# Side-chain changes in a nanobody directed at a glutaredoxin-like domain

The surface covered by the binder was a largely helical face of the glutaredoxin-like domain from *Aliicoccus persicus*, where a hydrophobic patch lay among acidic side chains. The binder was a 123-residue nanobody (VHH). All structures and binding effects were obtained by computation, and none was measured.

Target sequence: MKLNFYTRNNCMNCDDGEIQLALALEDYPDVIVEKIDIDTSDALLQKYMLEVPVVEHRGKVIQYGQIDFVTILEYVEKNI

Starting nanobody sequence: QVQLVETGGGLVQAGGSLRLSCAASGSTSGIDLMGWFRQAPGKEREFVATIRSIGGSTYYADSVKGRFTISRDNGKNMVYLQMHSLKPEDTAIYYCAARRRSPSGRGSAKIYWGQGTQVTVSS

Here is the predicted structure of the unmutated complex.
């Protein structure tokens, strides 16, 4: 399973979201997180600038804005 | 195996304060993370705050930062949510949650939930 984590620098919610994501995945070492800085692409900025942080799986947004470990953990357990 | 009991909910006027408590009992030795969630009628469950058992690191929803404080006692079986500057938008059932990790550190973590306590903030 691979999750995309869209983020940017100087973003408190993004920093908090990364911590929550790590908490959710502590027991799932086989789940890969690709951290994607939206500031590297105009297309990503246009798509995600108002929503970051975003956790996405296979094109579906799992959670955005405020990330919590329970929502992510429940998704991973259901879909792994 | 883990039972969580919330107390401290009630009715309060806007701008007021409440302190919620959550007591964990049963097989508590594997609990490494505790927190608070809330659900208003007709809305999805919303994360409020979490605290780690080791190190005591805390995390808050943006909507409550600066107004709510999560804490725990030395025994790690009690978690508190101190709420200040309450708004009508804070009206919800507040649930305590605990994550219990597998003894091996691999496989499924388990989430336990309390029964909830009602918080009502009147304008």
């Amino acid at each position: 399973m691979k999750l995309n984590f869209y983020t940017r620098n100087n973003c408190m919610n993004c920093d908090d979201g990364e911590i929550q994501l790590a908490l959710a995945l502590e027991d799932y070492p086989d789940v890969i997180v690709e951290k994607i800085d939206i500031d590297t692409s105009d297309a990503l900025l246009q798509k995600y600038m108002l929503e970051v942080p975003v956790v996405e799986h296979r094109g579906k947004v799992i959670q955005y804005g405020q990330i919590d470990f329970v929502t992510i953990l429940e998704y991973v357990e259901k879909n792994i | 195996q883990v039972q969580l009991v919330e107390t401290g909910g009630g009715l309060v006027q806007a701008g007021g304060s409440l302190r919620l408590s959550c007591a964990a009992s049963g097989s508590t030795s594997g609990i490494d993370l505790m927190g608070w969630f809330r659900q208003a009628p007709g809305k999805e469950r919303e994360f409020v705050a979490t605290i780690r058992s080791i190190g005591g690191s805390t995390y808050y929803a943006d909507s409550v930062k600066g107004r709510f404080t999560i804490s725990r006692d030395n025994g790690k079986n009690m978690v508190y949510l101190q709420m200040h500057s309450l708004k009508p938008e804070d009206t919800a059932i507040y649930y305590c949650a605990a994550r219990r990790r597998s003894p091996s550190g691999r496989g499924s973590a388990k989430i336990y939930w309390g029964q909830g306590t009602q918080v009502t903030v009147s304008s």

Numbering was sequential along each chain and followed no antibody scheme. In the starting model, target Leu23, Phe69, Val70 and Leu73 formed the patch, with Asp16, Glu26, Asp27, Asp68 and Glu74 around it. The nanobody met this face with its framework and its three complementarity-determining regions (CDRs). Every change was made in the nanobody, and each design was compared with its parent sequence, the best obtained up to that point.

## Design 1: p.Arg99Leu + p.Arg106Ile

In CDR3, Arg99 formed a salt bridge with target Glu26, hydrogen-bonded to the Leu23 backbone and rested on Phe69, while Arg106 grazed target Asp27. The changes loosened the binder's predicted hold. The complex could not be modelled reliably, and the two effects could not be separated.

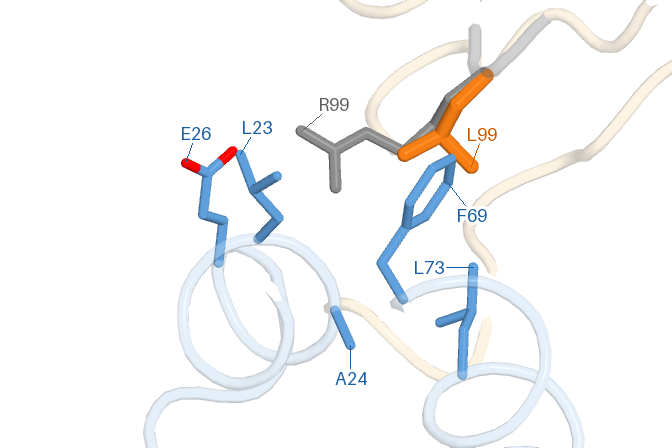
Close-up of p.Arg99Leu overlaid on the parent pose, with the old side chain gray, the new one orange and target Leu23, Glu26, Phe69 and their neighbours blue. Throughout, dashed lines are the polar contacts of just the one model drawn; some don't hold up in repeat predictions, and the text doesn't count them.

## Design 2: p.Arg99Leu

Arg99, the partner of target Leu23, Glu26 and Phe69, was replaced alone. The variant was dropped, as it was predicted to bind worse. No dependable pose emerged. Leucine cannot reproduce arginine's polar contacts, and in this background it apparently offered too little in return.

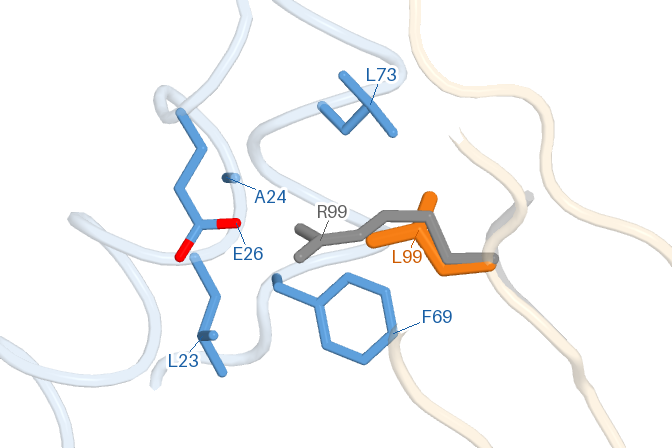
The p.Arg99Leu change overlaid on the parent pose, among target Leu23, Ala24, Glu26, Phe69 and Leu73.

## Design 3: p.Ser104Asn

Ser104 in CDR3 had no persistent contact with the target. Carrying p.Ser104Asn, the binder was impaired in predicted binding relative to the parent sequence. Its placement became uncertain, and the contacts did not explain the loss.

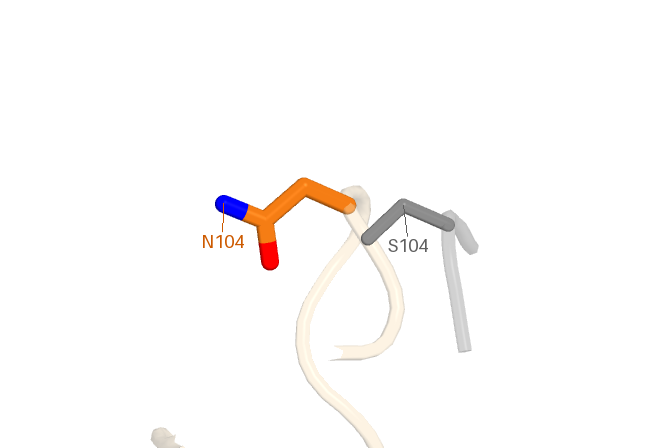
The p.Ser104Asn change, with no target residue near enough to be drawn.

## Design 4: p.Arg101Leu

Arg101 in CDR3 formed salt bridges with target Glu26 and Asp27. With p.Arg101Leu, predicted binding moved downward. The new contacts could not be assigned, but removing a positive charge beside these carboxylates was a plausible cause.

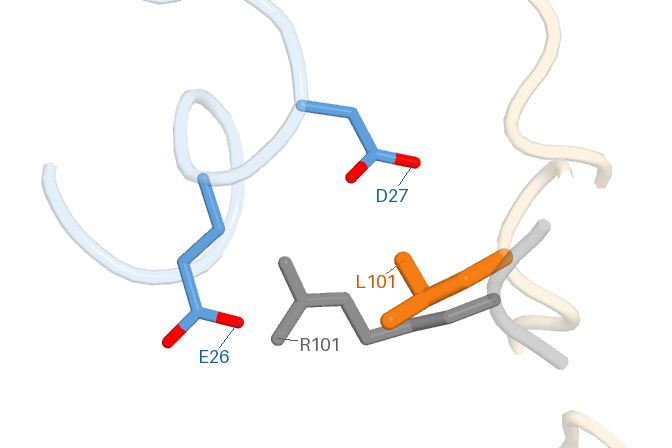
The p.Arg101Leu change beside target Glu26 and Asp27.

## Design 5: p.Tyr59Asn + p.Gly107Tyr

Tyr59 in CDR2 brushed target Gln20, and Gly107 in CDR3 lay just within reach of target Asp27 and Tyr28. In the prediction, the variant looked like a worse binder than the parent sequence. It had no well-defined pose, and either removing one ring or introducing the other could have been responsible.

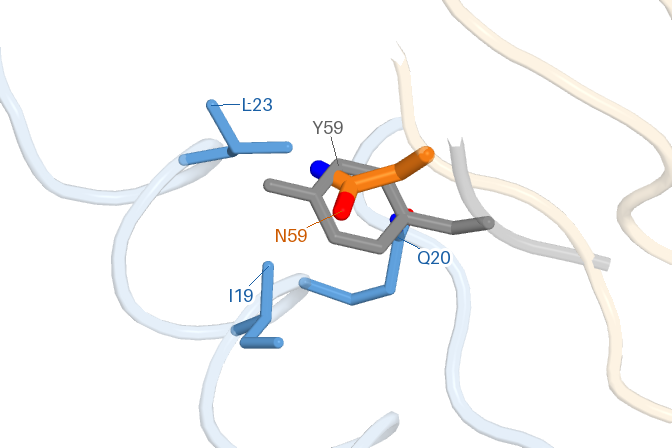
The p.Tyr59Asn change near target Ile19, Gln20 and Leu23.

## Design 6: p.Arg101Tyr

Tyrosine replaced the arginine that paired with target Glu26 and Asp27. The computed effect was a looser hold on the target. No trustworthy arrangement was found. As with leucine, the missing charge probably mattered, and a hydroxyl-bearing ring seemed no substitute.

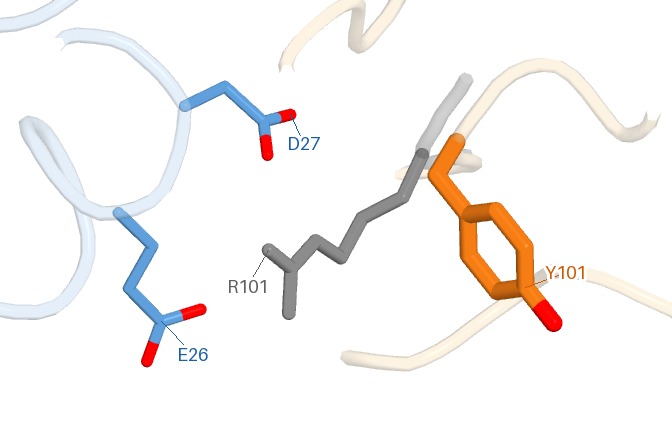
The p.Arg101Tyr change overlaid on the parent pose, beside target Glu26 and Asp27.

## Design 7: p.Arg99Gln + p.Gly105Ala

Arg99 engaged target Leu23, Glu26 and Phe69, whereas Gly105, also in CDR3, only skimmed target Asp27. The variant was set aside for weaker predicted binding. Its position on the target was unresolved. Glutamine can donate hydrogen bonds but cannot form a salt bridge, which may have contributed, as may the added methyl group at position 105.

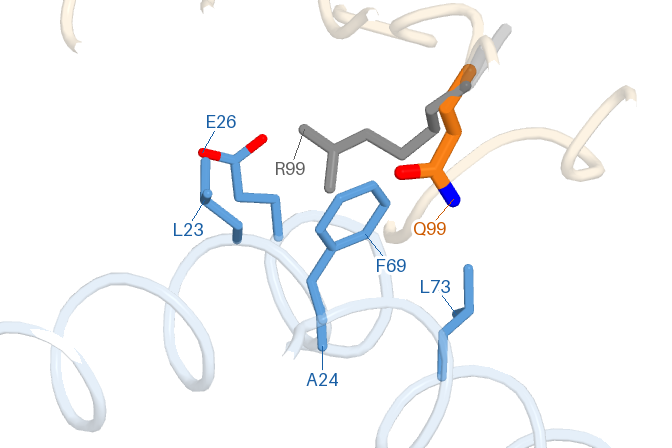
The p.Arg99Gln change overlaid on the parent pose, with target residues including Leu23, Glu26 and Phe69.

## Design 8: p.Gly107Ala

Gly107 made marginal contact with target Asp27 and Tyr28. With alanine there, modelled binding was impaired relative to the parent sequence. No reliable complex was obtained. The loop may have needed glycine's small size or backbone freedom.

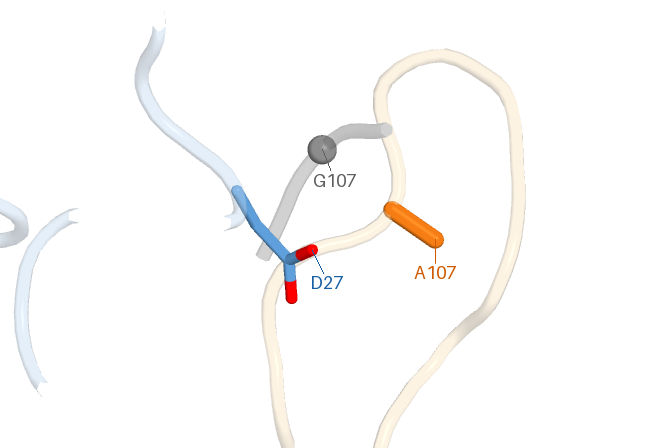
The p.Gly107Ala change next to target Asp27.

## Design 9: p.Arg99Ala + p.Arg101Leu

Both arginines paired with target Glu26. Arg99 also touched target Leu23 and Phe69, and Arg101 reached target Asp27. The direction of predicted binding was downward. The pose was uncertain, but the result was consistent with the cost of p.Arg101Leu alone; the alanine's share was unknown.

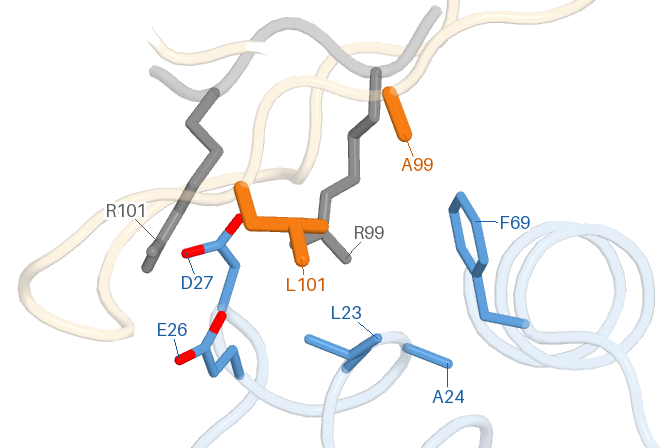
The p.Arg99Ala + p.Arg101Leu changes with target Leu23, Ala24, Glu26, Asp27 and Phe69.

## Design 10: p.Arg52Tyr + p.Arg99Leu

Arg52 in CDR2 lay against target Leu23 and formed a salt bridge with Glu26. Arg99 contacted the same residues and target Phe69. The variant looked like a far better binder than the parent sequence in the prediction, and both changes were carried forward.

Tyr52 packed against target Ile19 and Leu23 and hydrogen-bonded to Gln20, while Leu99 covered target Leu23 and Phe69. Elsewhere, binder Phe37 gained contact with target Phe69, Arg101 settled against target Glu26, and Ser102 formed a backbone hydrogen bond to target Asp27. Binder Asp62 lost its hydrogen bond to target Asn13, and Arg101 its salt bridge to target Asp27.

Aromatic and aliphatic side chains probably matched the hydrophobic patch better than the pair of arginines had. Because p.Arg99Leu alone was unfavorable, the gain depended on p.Arg52Tyr. Whether the tyrosine also needed the leucine was not tested.

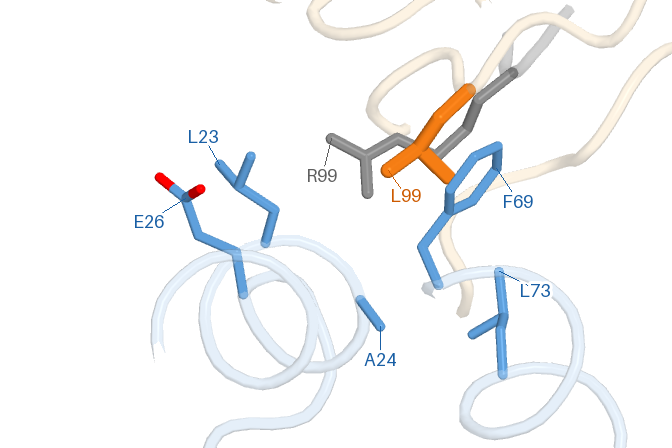
The p.Arg99Leu change among target Leu23, Ala24, Glu26, Phe69 and Leu73.

## Design 11: p.Leu99Tyr

Leu99 sat against target Leu23 and Phe69 in the new parent sequence. Changing it to tyrosine made the predicted hold far looser. The binder could no longer be placed with confidence, possibly because the larger, rigid side chain did not fit the space that leucine occupied.

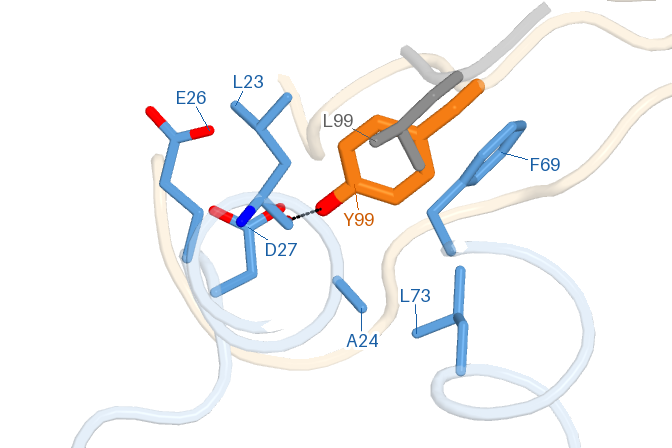
The p.Leu99Tyr change with target residues including Leu23, Glu26, Phe69 and Leu73.

## Design 12: p.Tyr59Met

In the parent sequence, Tyr59 now lay against target Asp16, Gln20 and Ile67 and hydrogen-bonded to the Ile67 backbone. The p.Tyr59Met variant was discarded, with much weaker predicted binding. Met59 touched target Asp16, Gln20 and Asp68 but not Ile67, and binder Asp62 lost its packing against target Gln66. A flexible thioether apparently could not replace the ring and its hydroxyl.

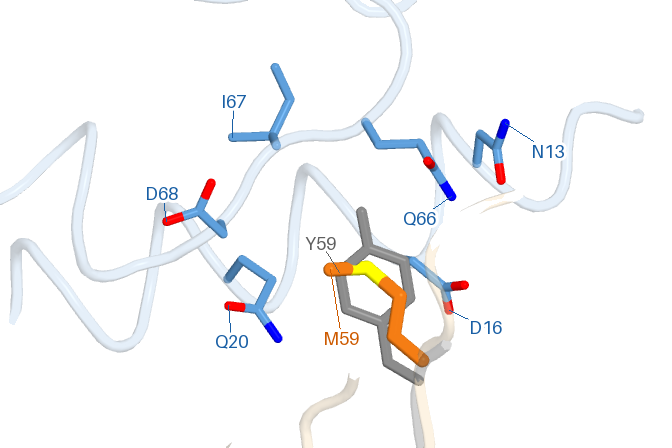
The p.Tyr59Met change among target Asn13, Asp16, Gln20, Gln66, Ile67 and Asp68.

## Design 13: p.Tyr59Arg + p.Gly107Gln

Tyr59 spanned target Asp16, Gln20 and Ile67, while Gly107 lightly contacted target Asp27 and Tyr28. Carrying both changes, the binder was severely impaired in computed binding relative to the parent sequence. No credible pose resulted. Other changes at each position had been unfavorable alone, so either could have contributed.

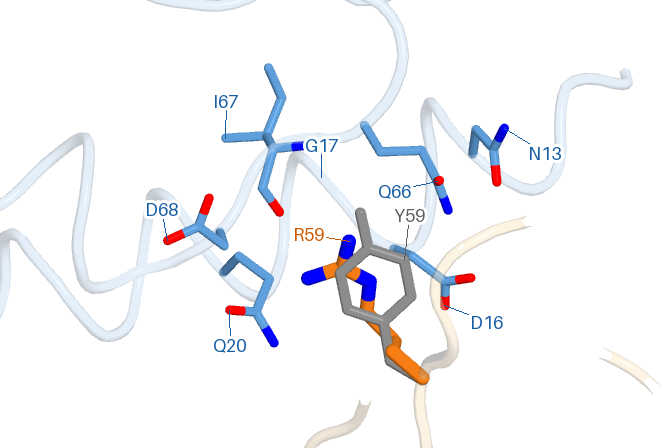
The p.Tyr59Arg change overlaid on the parent pose, with target residues including Asp16, Gln20 and Ile67.

## Design 14: p.Arg106Ile

Arg106 in CDR3 had no lasting target contact in the parent sequence. With p.Arg106Ile, predicted binding moved upward, and the change was carried forward. Ile106 likewise had no stable partner, although binder Asp32 in CDR1 gained packing against target Leu23. The effect was presumably indirect, since contacts at position 106 did not explain it. In design 1, any such benefit may have been masked by the accompanying change.

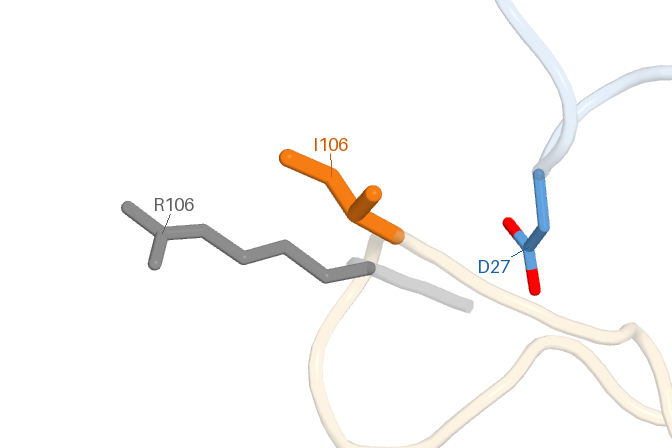
The p.Arg106Ile change near target Asp27.

## Design 15: p.Ser102Asn

Ser102 in CDR3 made a backbone hydrogen bond to target Asp27. The change to asparagine loosened the modelled hold. Asn102 kept that bond, so the contacts left the decline unexplained.

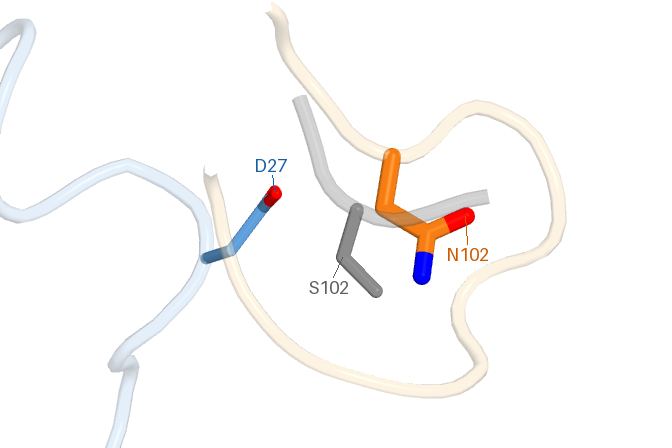
The p.Ser102Asn change beside target Asp27.

## Design 16: p.Arg101Leu + p.Ser104Asn

Arg101 lay along target Glu26 and formed a salt bridge with it, whereas Ser104 had no consistent partner. The variant was dropped because it was predicted to bind far worse. Neither new residue engaged the target steadily. The lost salt bridge was a likely contributor, but each change had separately been unfavorable in the starting sequence.

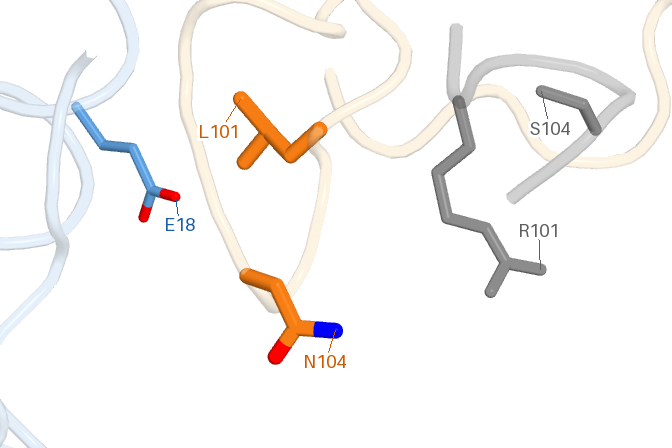
The p.Arg101Leu + p.Ser104Asn changes, with the parent binder overlaid on the new pose and target Glu18 drawn.

## Design 17: p.Tyr52Trp

Tyr52 covered target Ile19 and Leu23 and hydrogen-bonded to Gln20. With tryptophan in its place, predicted binding was greatly impaired relative to the parent sequence. The binding geometry was undetermined. The indole is bulkier and lacks a hydroxyl, so it may have disturbed both the fit and the hydrogen bond.

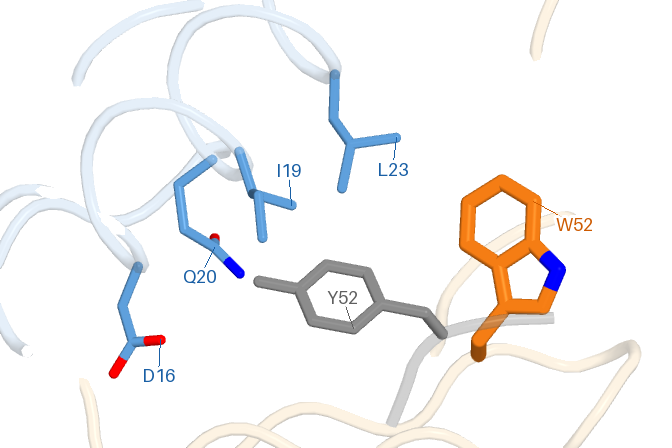
The p.Tyr52Trp change with target Asp16, Ile19, Gln20 and Leu23.

## Design 18: p.Tyr59Thr

Threonine replaced the tyrosine that rested on target Asp16, Gln20 and Ile67 and bonded to the Ile67 backbone. Computed binding moved sharply downward. No convincing pose was found. Threonine retains a hydroxyl, but it was probably too short to reach the same backbone or fill the same space.

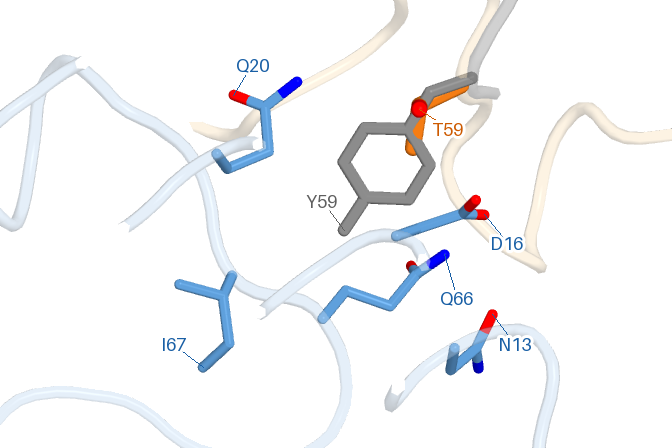
The p.Tyr59Thr change among target Asn13, Asp16, Gln20, Gln66 and Ile67.

## Design 19: p.Tyr59Phe

This change removed only the hydroxyl of Tyr59, the residue contacting target Asp16, Gln20 and Ile67. As modelled, the variant looked like a far worse binder than the parent sequence. Phe59 packed against target Asp16, Gln20 and Gln66, but the packing and hydrogen bond with Ile67 were gone. Together with the methionine and threonine variants, this suggested that the site needed a hydroxyl held at the reach of an aromatic ring.

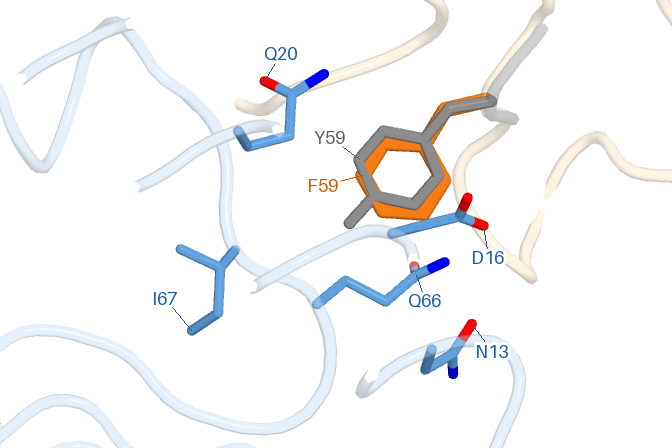
The p.Tyr59Phe change among target Asn13, Asp16, Gln20, Gln66 and Ile67.

## The p.Arg52Tyr + p.Arg99Leu + p.Arg106Ile nanobody

Design 14 was the best overall. It was predicted to bind far better than the starting nanobody, and its interface was modelled with moderate confidence.

Final sequence: QVQLVETGGGLVQAGGSLRLSCAASGSTSGIDLMGWFRQAPGKEREFVATIYSIGGSTYYADSVKGRFTISRDNGKNMVYLQMHSLKPEDTAIYYCAALRRSPSGIGSAKIYWGQGTQVTVSS

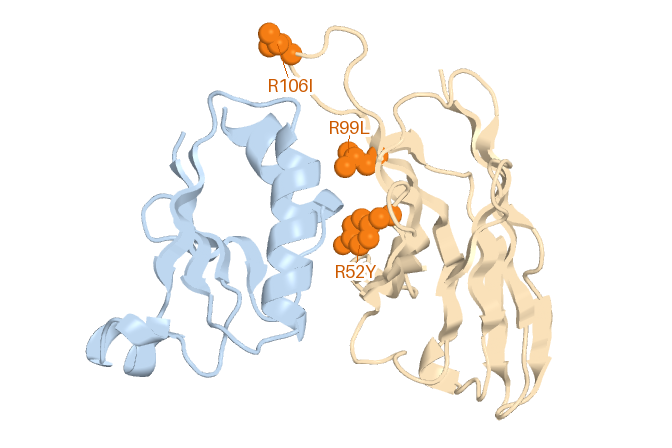
The whole final complex, with the target pale blue, the binder pale orange and the side chains from p.Arg52Tyr + p.Arg99Leu + p.Arg106Ile as orange spheres.

The predictions favored close-fitting nonpolar cover of the target's hydrophobic patch. Binder Tyr52 lay on target Ile19 and Leu23 while hydrogen-bonding to Gln20, and binder Leu99, favorable only alongside Tyr52, lay on target Leu23 and Phe69. Binder Leu33, Phe37, Ile111 and Trp113 completed the cover, and Arg45 paired with target Glu74, although these positions were never varied.

Around the patch, the predictions favored specific polar partners: a tyrosine at binder position 59 to reach the target Ile67 backbone, and a positively charged arginine at 101 to pair with target Glu26. Further along CDR3, they favored serine at 102 and 104, isoleucine at 106 and glycine at 107, for reasons that direct contacts did not establish. They argued against larger aromatic side chains at 52 or 99, replacing Arg99 while Arg52 remained, removing the charge at 101, and giving up either the ring or the hydroxyl of Tyr59.